# Side-chain preferences of a minibinder against a bacterial STAS domain-containing protein

The starting design is an 85-residue minibinder that lays one strand and one helix against its target, a bacterial STAS domain-containing protein. All structures and binding effects described here are computed predictions rather than measurements.

Target sequence: MTLRIDISDESERVVFTLTGRIQAEQVSELQVLLKSELPDHSLVLDLKEVKLVDRDAVRFLAEIEAQGVRLRNCSAFVREWICREQHGTQLSQK

Starting design: GMTVTFDKDRLTLEAILEAKGGNRMNFKYTAVKRPDNSLFIELETEREYAEEEGEDEEEDEERLRRLKRRTIRLFAPLIRILRNQ

Modelled complex:
Amino acid sequence: MTLRIDISDESERVVFTLTGRIQAEQVSELQVLLKSELPDHSLVLDLKEVKLVDRDAVRFLAEIEAQGVRLRNCSAFVREWICREQHGTQLSQK
Amino acid sequence: GMTVTFDKDRLTLEAILEAKGGNRMNFKYTAVKRPDNSLFIELETEREYAEEEGEDEEEDEERLRRLKRRTIRLFAPLIRILRNQ
């Protein structure tokens, strides 16, 4: 299993471009790597090459977005899922 | 064992971990700093299973996961050094 990460700078932001599948094991790896950058920088996670996410990944994405990390190229399906995880007691039944 | 190679713009960590039952996990973690200062990271894990399966299969898997987590924790500070050069 391979996770690929491209770390690049855009002006004052650091962009992590992710390639592959993000599940619990990948969340654990990403948490370690993001922790080293998070205090000093505005972070962007680019999801354009992400092929699969599960519930652990969606919860992780929702959590880091609440902390100020921007999500780029988030599919409509994943965005809706994130919103449901953030607002789980409202409107999710529609 | 574990081998760490740190060149000017390239960091590679290779490790072979073996559980009691003969299952192996090969890690190849690579970080390359490009001329524009971007960093490309590849975290590659390959598993090799022993031909005989024992009752310790779950314990072997948990041990391999624990060792993998320890390995990524060792790798992360090295990535920070490479990035800050």

The binder's fourth strand pairs with the target's N-terminal strand: Leu39, Ile41, Leu43 and Thr45 form backbone hydrogen bonds with target Ile7, Ile5, Leu3 and Met1, respectively. On the binder's helix, Lys68 forms salt bridges with target Glu25 and Glu29, and Arg83 with target Asp9 and Glu37.

Each step mutates the parent sequence, meaning the best design so far. Mutations always belong to the binder, and target residues are identified as such.

## 1. Positions 42 and 43

With lysine in place of Glu42 and alanine in place of Leu43, predicted affinity decreases. Lys42 still touches target Arg4 but cannot form the salt bridge, while Ala43 keeps its backbone hydrogen bond and loses contact with target Leu3 and Glu29. Either the like charge or the lost packing could be responsible.

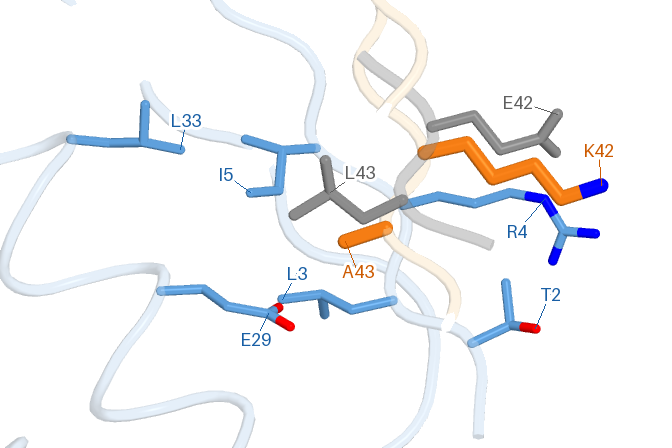
Lysine in place of Glu42 and alanine in place of Leu43 near target Leu3, Arg4 and Glu29, with old side chains gray, new ones orange and target residues blue. Throughout, dashed lines are the polar contacts of just the one model drawn; the text follows the consensus of the predictions, so the two can differ.

## 2. Positions 41, 43, 68 and 76

Proline in place of Ile41, histidine in place of Leu43, asparagine in place of Lys68 and tyrosine in place of Ala76 together score far below the parent sequence. No reliable complex is predicted. Proline lacks the amide hydrogen used in strand pairing, making it one plausible cause.

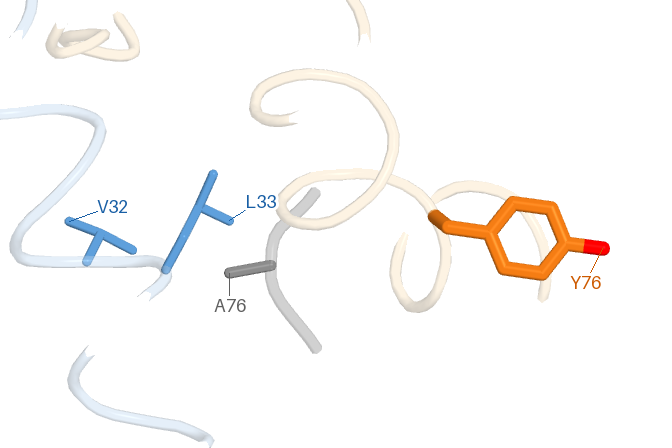
Tyrosine in place of Ala76, overlaid on the parent pose near target Val32 and Leu33.

## 3. Positions 41 and 43

Methionine in place of Ile41 and glutamate in place of Leu43 greatly reduce predicted binding. The original residues meet target Ile7, Leu3 and Glu29, whereas the variant cannot be placed with confidence. Glutamate probably suits neither the nonpolar nor the acidic neighbors.

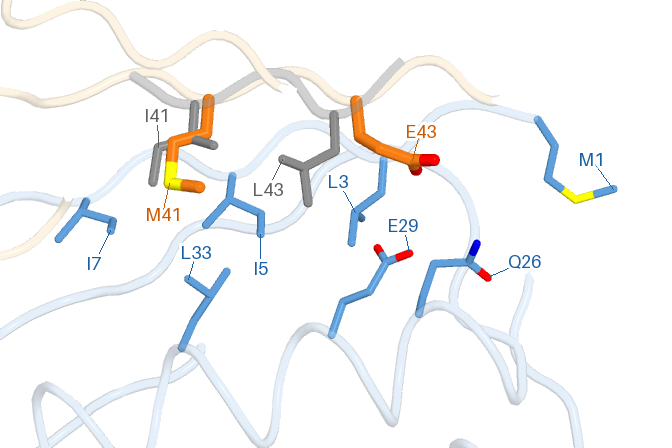
Methionine in place of Ile41 and glutamate in place of Leu43, with target Leu3, Ile7 and Glu29.

## 4. Positions 42, 43, 44 and 83

A variant with tyrosine in place of Glu42, histidine in place of Leu43, threonine in place of Glu44 and asparagine in place of Arg83 comes out far behind in the prediction. Its placement is uncertain. It removes the charged partners of target Arg4, Asp9 and Glu37 and again makes position 43 polar, effects that cannot be separated.

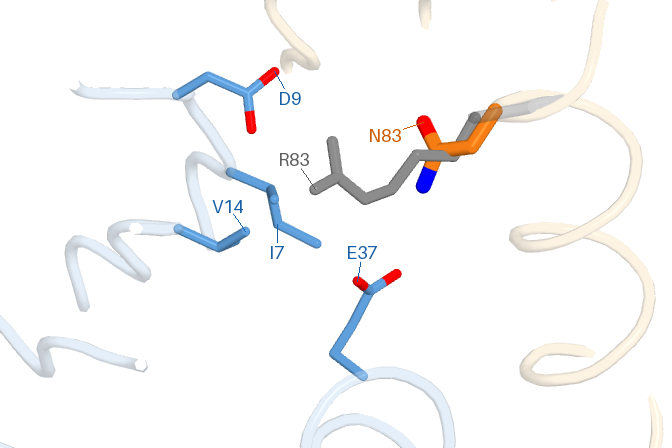
Asparagine in place of Arg83, overlaid on the parent pose near target Asp9 and Glu37.

## 5. Positions 16, 43, 59 and 69

Asparagine in place of Ile16, phenylalanine in place of Leu43, aspartate in place of Glu59 and glutamate in place of Arg69 leave predicted binding essentially unchanged. Phe43 keeps leucine's contacts and adds target Ile5 and Leu33, while the other positions have little or no contact. A larger nonpolar residue seems tolerated in this combination, but the parent sequence stays.

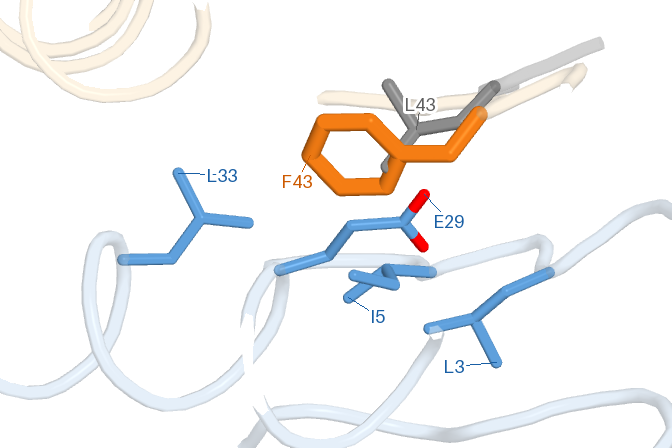
Phenylalanine in place of Leu43 among target Leu3, Ile5, Glu29 and Leu33.

## 6. Positions 41 and 45

With glutamate in place of Ile41 and valine in place of Thr45, predicted affinity decreases sharply. No dependable binding mode emerges. Ile41 rests against target Ile7, and burying a carboxylate in such nonpolar surroundings is probably costly.

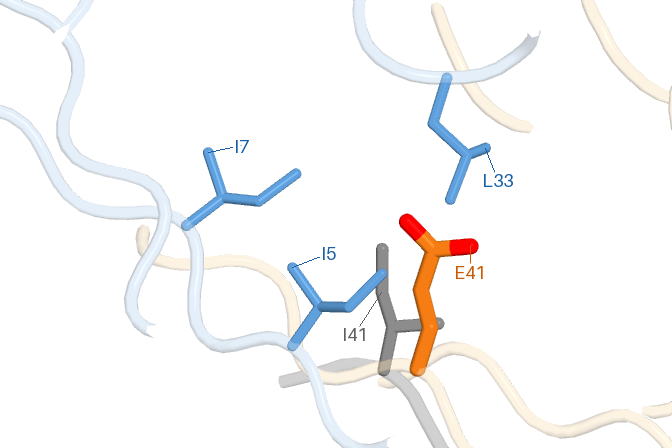
Glutamate in place of Ile41, overlaid on the parent pose near target Ile5, Ile7 and Leu33.

## 7. Positions 69 and 72

Leucine in place of Arg69 and valine in place of Ile72 improve predicted binding, and both are carried forward. Leu69 settles against target Ser28, which arginine only grazed. Val72 retains target Glu29 and gains Val32, suggesting that the shorter side chain lets the helices fit more closely.

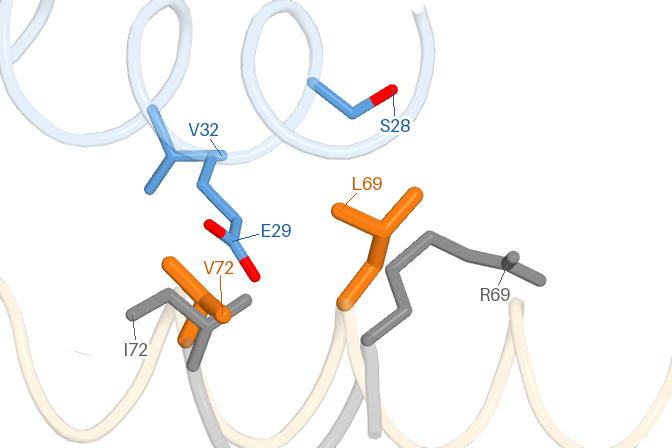
Leucine in place of Arg69 and valine in place of Ile72, with target Ser28, Glu29 and Val32.

## 8. Positions 68, 69, 72 and 80

Isoleucine in place of Lys68, serine in place of Leu69, isoleucine in place of Val72 and tryptophan in place of Arg80 score below the parent sequence. Salt bridges from positions 68 and 80 to target Glu25, Glu29 and Asp40 disappear, as does the packing just gained against target Ser28 and Val32. Any of these losses may contribute.

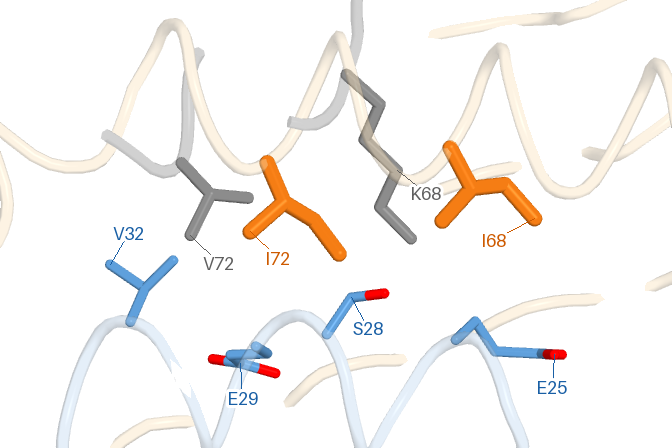
Isoleucine in place of both Lys68 and Val72, with target Glu25, Glu29 and Val32.

## 9. Positions 38 and 41

Alanine in place of Ser38 and glutamine in place of Ile41 put the design far behind in the prediction. The parent residues touch target Ser8 and Ile7, but the variant has no trustworthy pose. Even an uncharged polar group appears unsuitable at position 41, although Ala38 may share the blame.

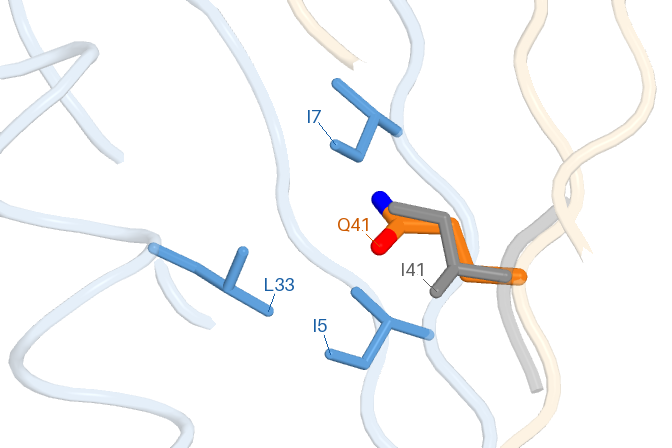
Glutamine in place of Ile41, overlaid on the parent pose near target Ile5, Ile7 and Leu33.

## 10. Positions 39 and 68

With valine in place of Leu39 and histidine in place of Lys68, predicted affinity increases, giving a new parent sequence. His68 gives up lysine's salt bridges but lies against target Glu25 and Glu29, hydrogen bonding to the latter. Val39 keeps only the backbone bond to target Ile7. Histidine's fit may outweigh the lost charge, though neither mutation is tested alone.

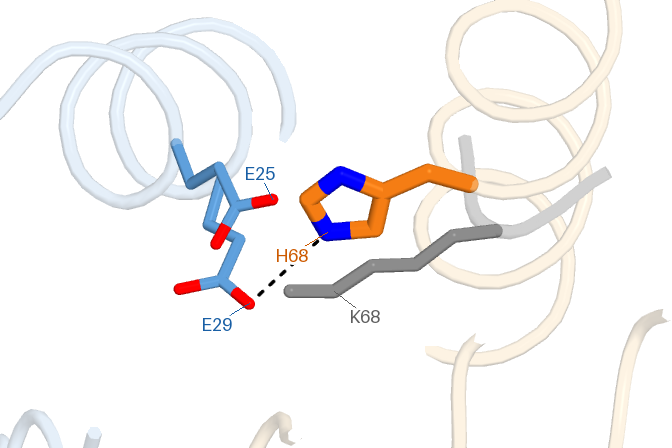
Histidine in place of Lys68 beside target Glu25 and Glu29.

## 11. Positions 34, 40, 69 and 83

Phenylalanine in place of Arg34, leucine in place of Phe40, threonine in place of Leu69 and histidine in place of Arg83 reduce predicted binding. His83 offers a hydrogen bond to target Asp9, where arginine bridged both Asp9 and Glu37. This seems the likeliest cost, since positions 34 and 69 had only marginal contacts and Leu40 still meets target Arg4.

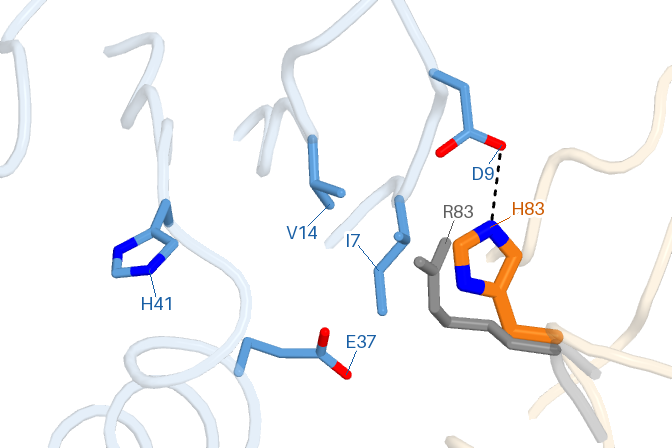
Histidine in place of Arg83, with target Ile7, Asp9 and Glu37.

## 12. Positions 43 and 47

Phenylalanine in place of Leu43, now with glutamate in place of Arg47, scores below the parent sequence. The ring again reaches target Ile5 and Leu33, but Arg47's salt bridge to target Glu25 is lost. Because phenylalanine was tolerated in step 5, the charge reversal is the stronger suspect.

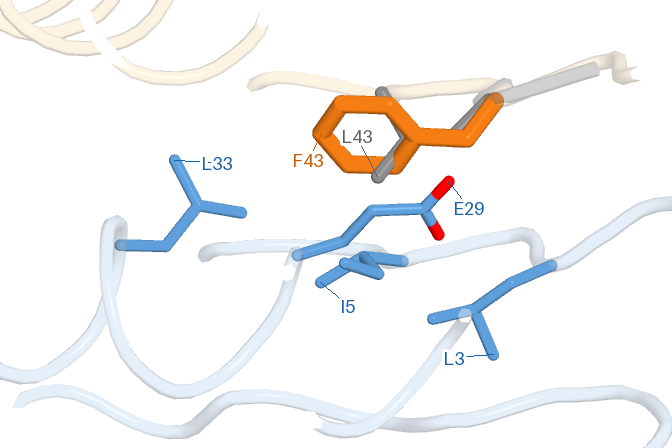
Phenylalanine in place of Leu43, with target Ile5, Glu29 and Leu33.

## 13. Positions 41 and 42

With tyrosine in place of Ile41 and tryptophan in place of Glu42, predicted binding is greatly reduced. The parent's contacts with target Arg4, Ile5 and Ile7 give way to an uncertain complex. Adjacent bulky rings may obstruct strand pairing.

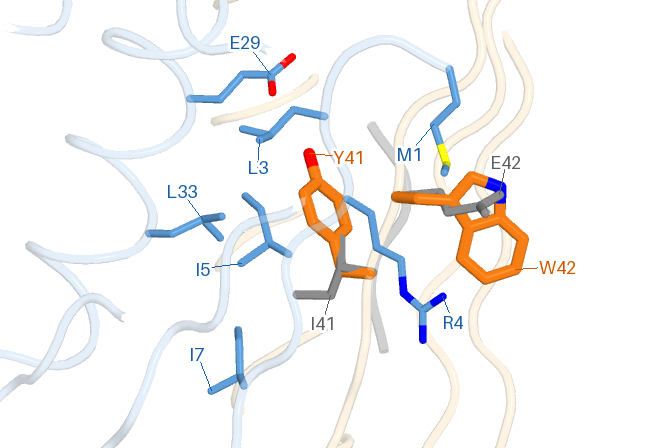
Tyrosine in place of Ile41 and tryptophan in place of Glu42, with target Arg4, Ile5 and Ile7.

## 14. Positions 36, 39, 43 and 45

Tyrosine in place of Asp36, serine in place of Val39, phenylalanine in place of Leu43 and valine in place of Thr45 come out far behind in the prediction. Backbone pairing survives, and Tyr36 makes no lasting contact. Binder Arg34 approaches the like-charged target Arg4, and binder Tyr29 loses a hydrogen bond to target Glu29, but these shifts do not clearly explain so large a drop.

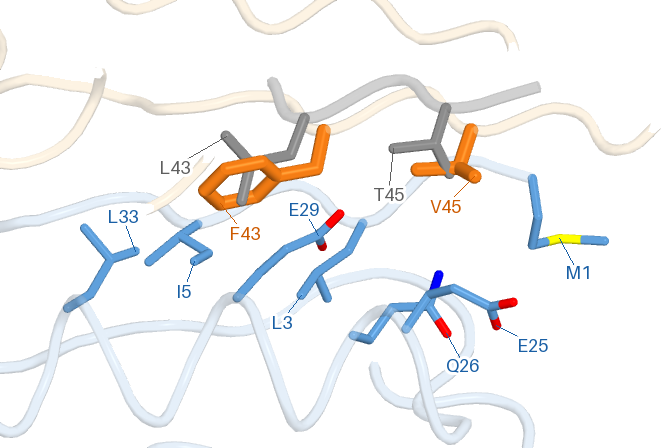
Phenylalanine in place of Leu43 and valine in place of Thr45, with target Met1, Leu3 and Glu29.

## 15. Positions 40 and 41

Methionine in place of Phe40 and tryptophan in place of Ile41 sharply decrease predicted affinity. Met40 still touches target Arg4, while Trp41 exchanges target Ile7 for Leu33. The binder loses Glu42's salt bridge and Thr45's backbone bond, suggesting that the large ring disturbs the paired strands.

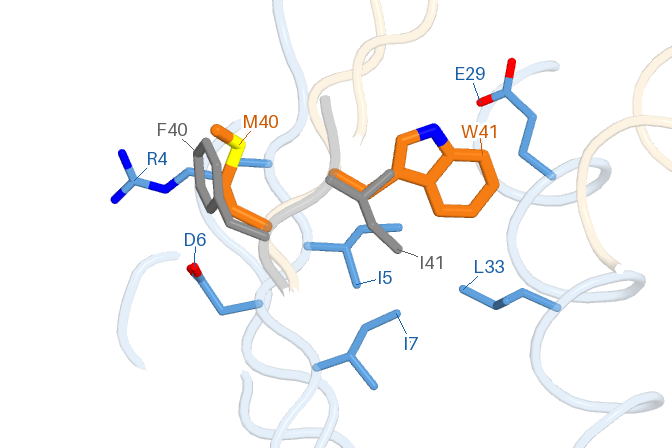
Methionine in place of Phe40 and tryptophan in place of Ile41, with target Arg4, Ile5 and Leu33.

## 16. Positions 42 and 80

Leucine in place of Glu42 and methionine in place of Arg80 score about level with the parent sequence, which is retained. Salt bridges to target Arg4 and Asp40 vanish, but Leu42 lies against target Thr2 and Arg4, and Met80 against target Ser36 and Glu37. Packing may compensate for charge pairing here.

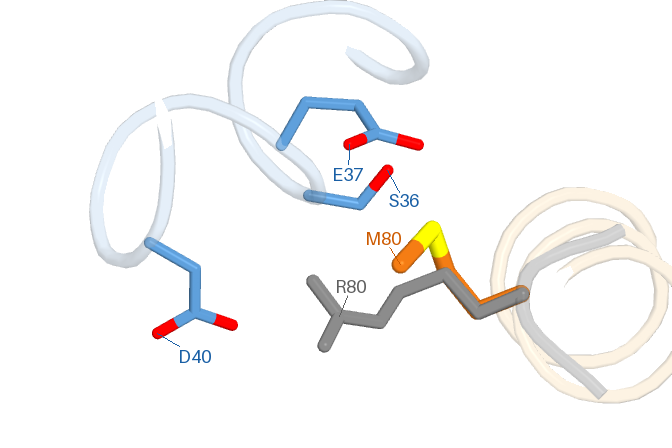
Methionine in place of Arg80, with target Ser36, Glu37 and Asp40.

## 17. Positions 7, 41, 44 and 79

Serine in place of Asp7, valine in place of Ile41, threonine in place of Glu44 and leucine in place of Ile79 come out ahead in the prediction, and all are kept. Thr44 gains a hydrogen bond to target Thr2, a plausible source of the improvement. Val41, β-branched like isoleucine, preserves strand pairing and contact with target Ile7. Leu79 only brushes the target, and Ser7 makes no stable contact.

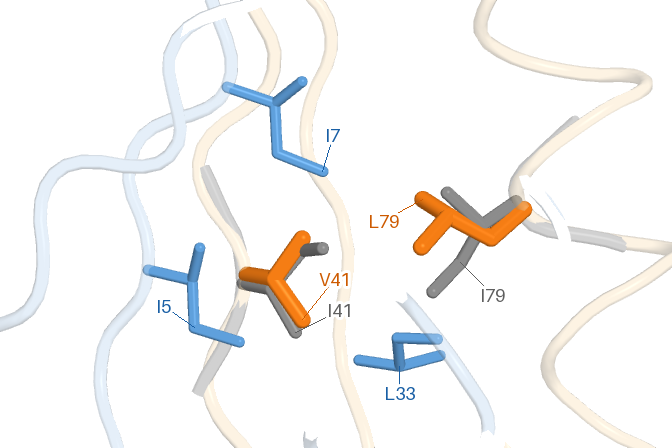
Valine in place of Ile41 and leucine in place of Ile79, with target Ile5, Ile7 and Leu33.

## 18. Positions 41 and 72

With isoleucine in place of Val41 and alanine in place of Val72, predicted binding is reduced. Ile41 regains side-chain contact with target Ile5, while Ala72 keeps target Val32 but loses Glu29. Since isoleucine served in earlier parent sequences, alanine's short reach is the likelier cause.

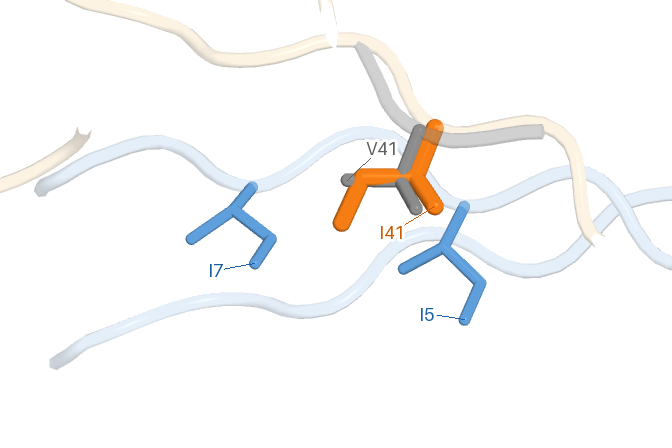
Isoleucine in place of Val41 beside target Ile5 and Ile7.

## The resulting design and the target's preferences

The best design is that of step 17, which combines the mutations of steps 7, 10 and 17. It scores far above the starting design, and its interface is confidently predicted.

Final sequence: GMTVTFSKDRLTLEAILEAKGGNRMNFKYTAVKRPDNSVFVELTTEREYAEEEGEDEEEDEERLRRLHLRTVRLFAPLLRILRNQ

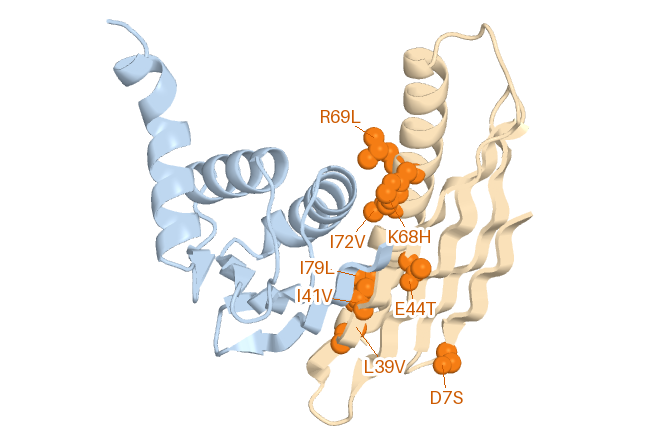
The final complex, with the target pale blue, the binder pale orange and side chains that differ from the start as orange spheres.

The predictions favor a binder strand paired through positions 39, 41, 43 and 45, although individual preferences are inferred from grouped mutations. Position 41 suits valine or isoleucine: every variant with proline, methionine, a polar residue or an aromatic ring there falls far behind. Position 43 suits leucine, with no evident gain from phenylalanine, and alanine, histidine and glutamate are best avoided. Threonine at 44 supplies a hydrogen bond to target Thr2.

Facing the target's helical surface, the predictions favor histidine at 68, leucine at 69 and valine, rather than isoleucine or alanine, at 72. The salt bridges at 42 and 80 appear jointly replaceable by nonpolar packing, whereas arginine is best retained at 47, opposite target Glu25, and at 83, between target Asp9 and Glu37.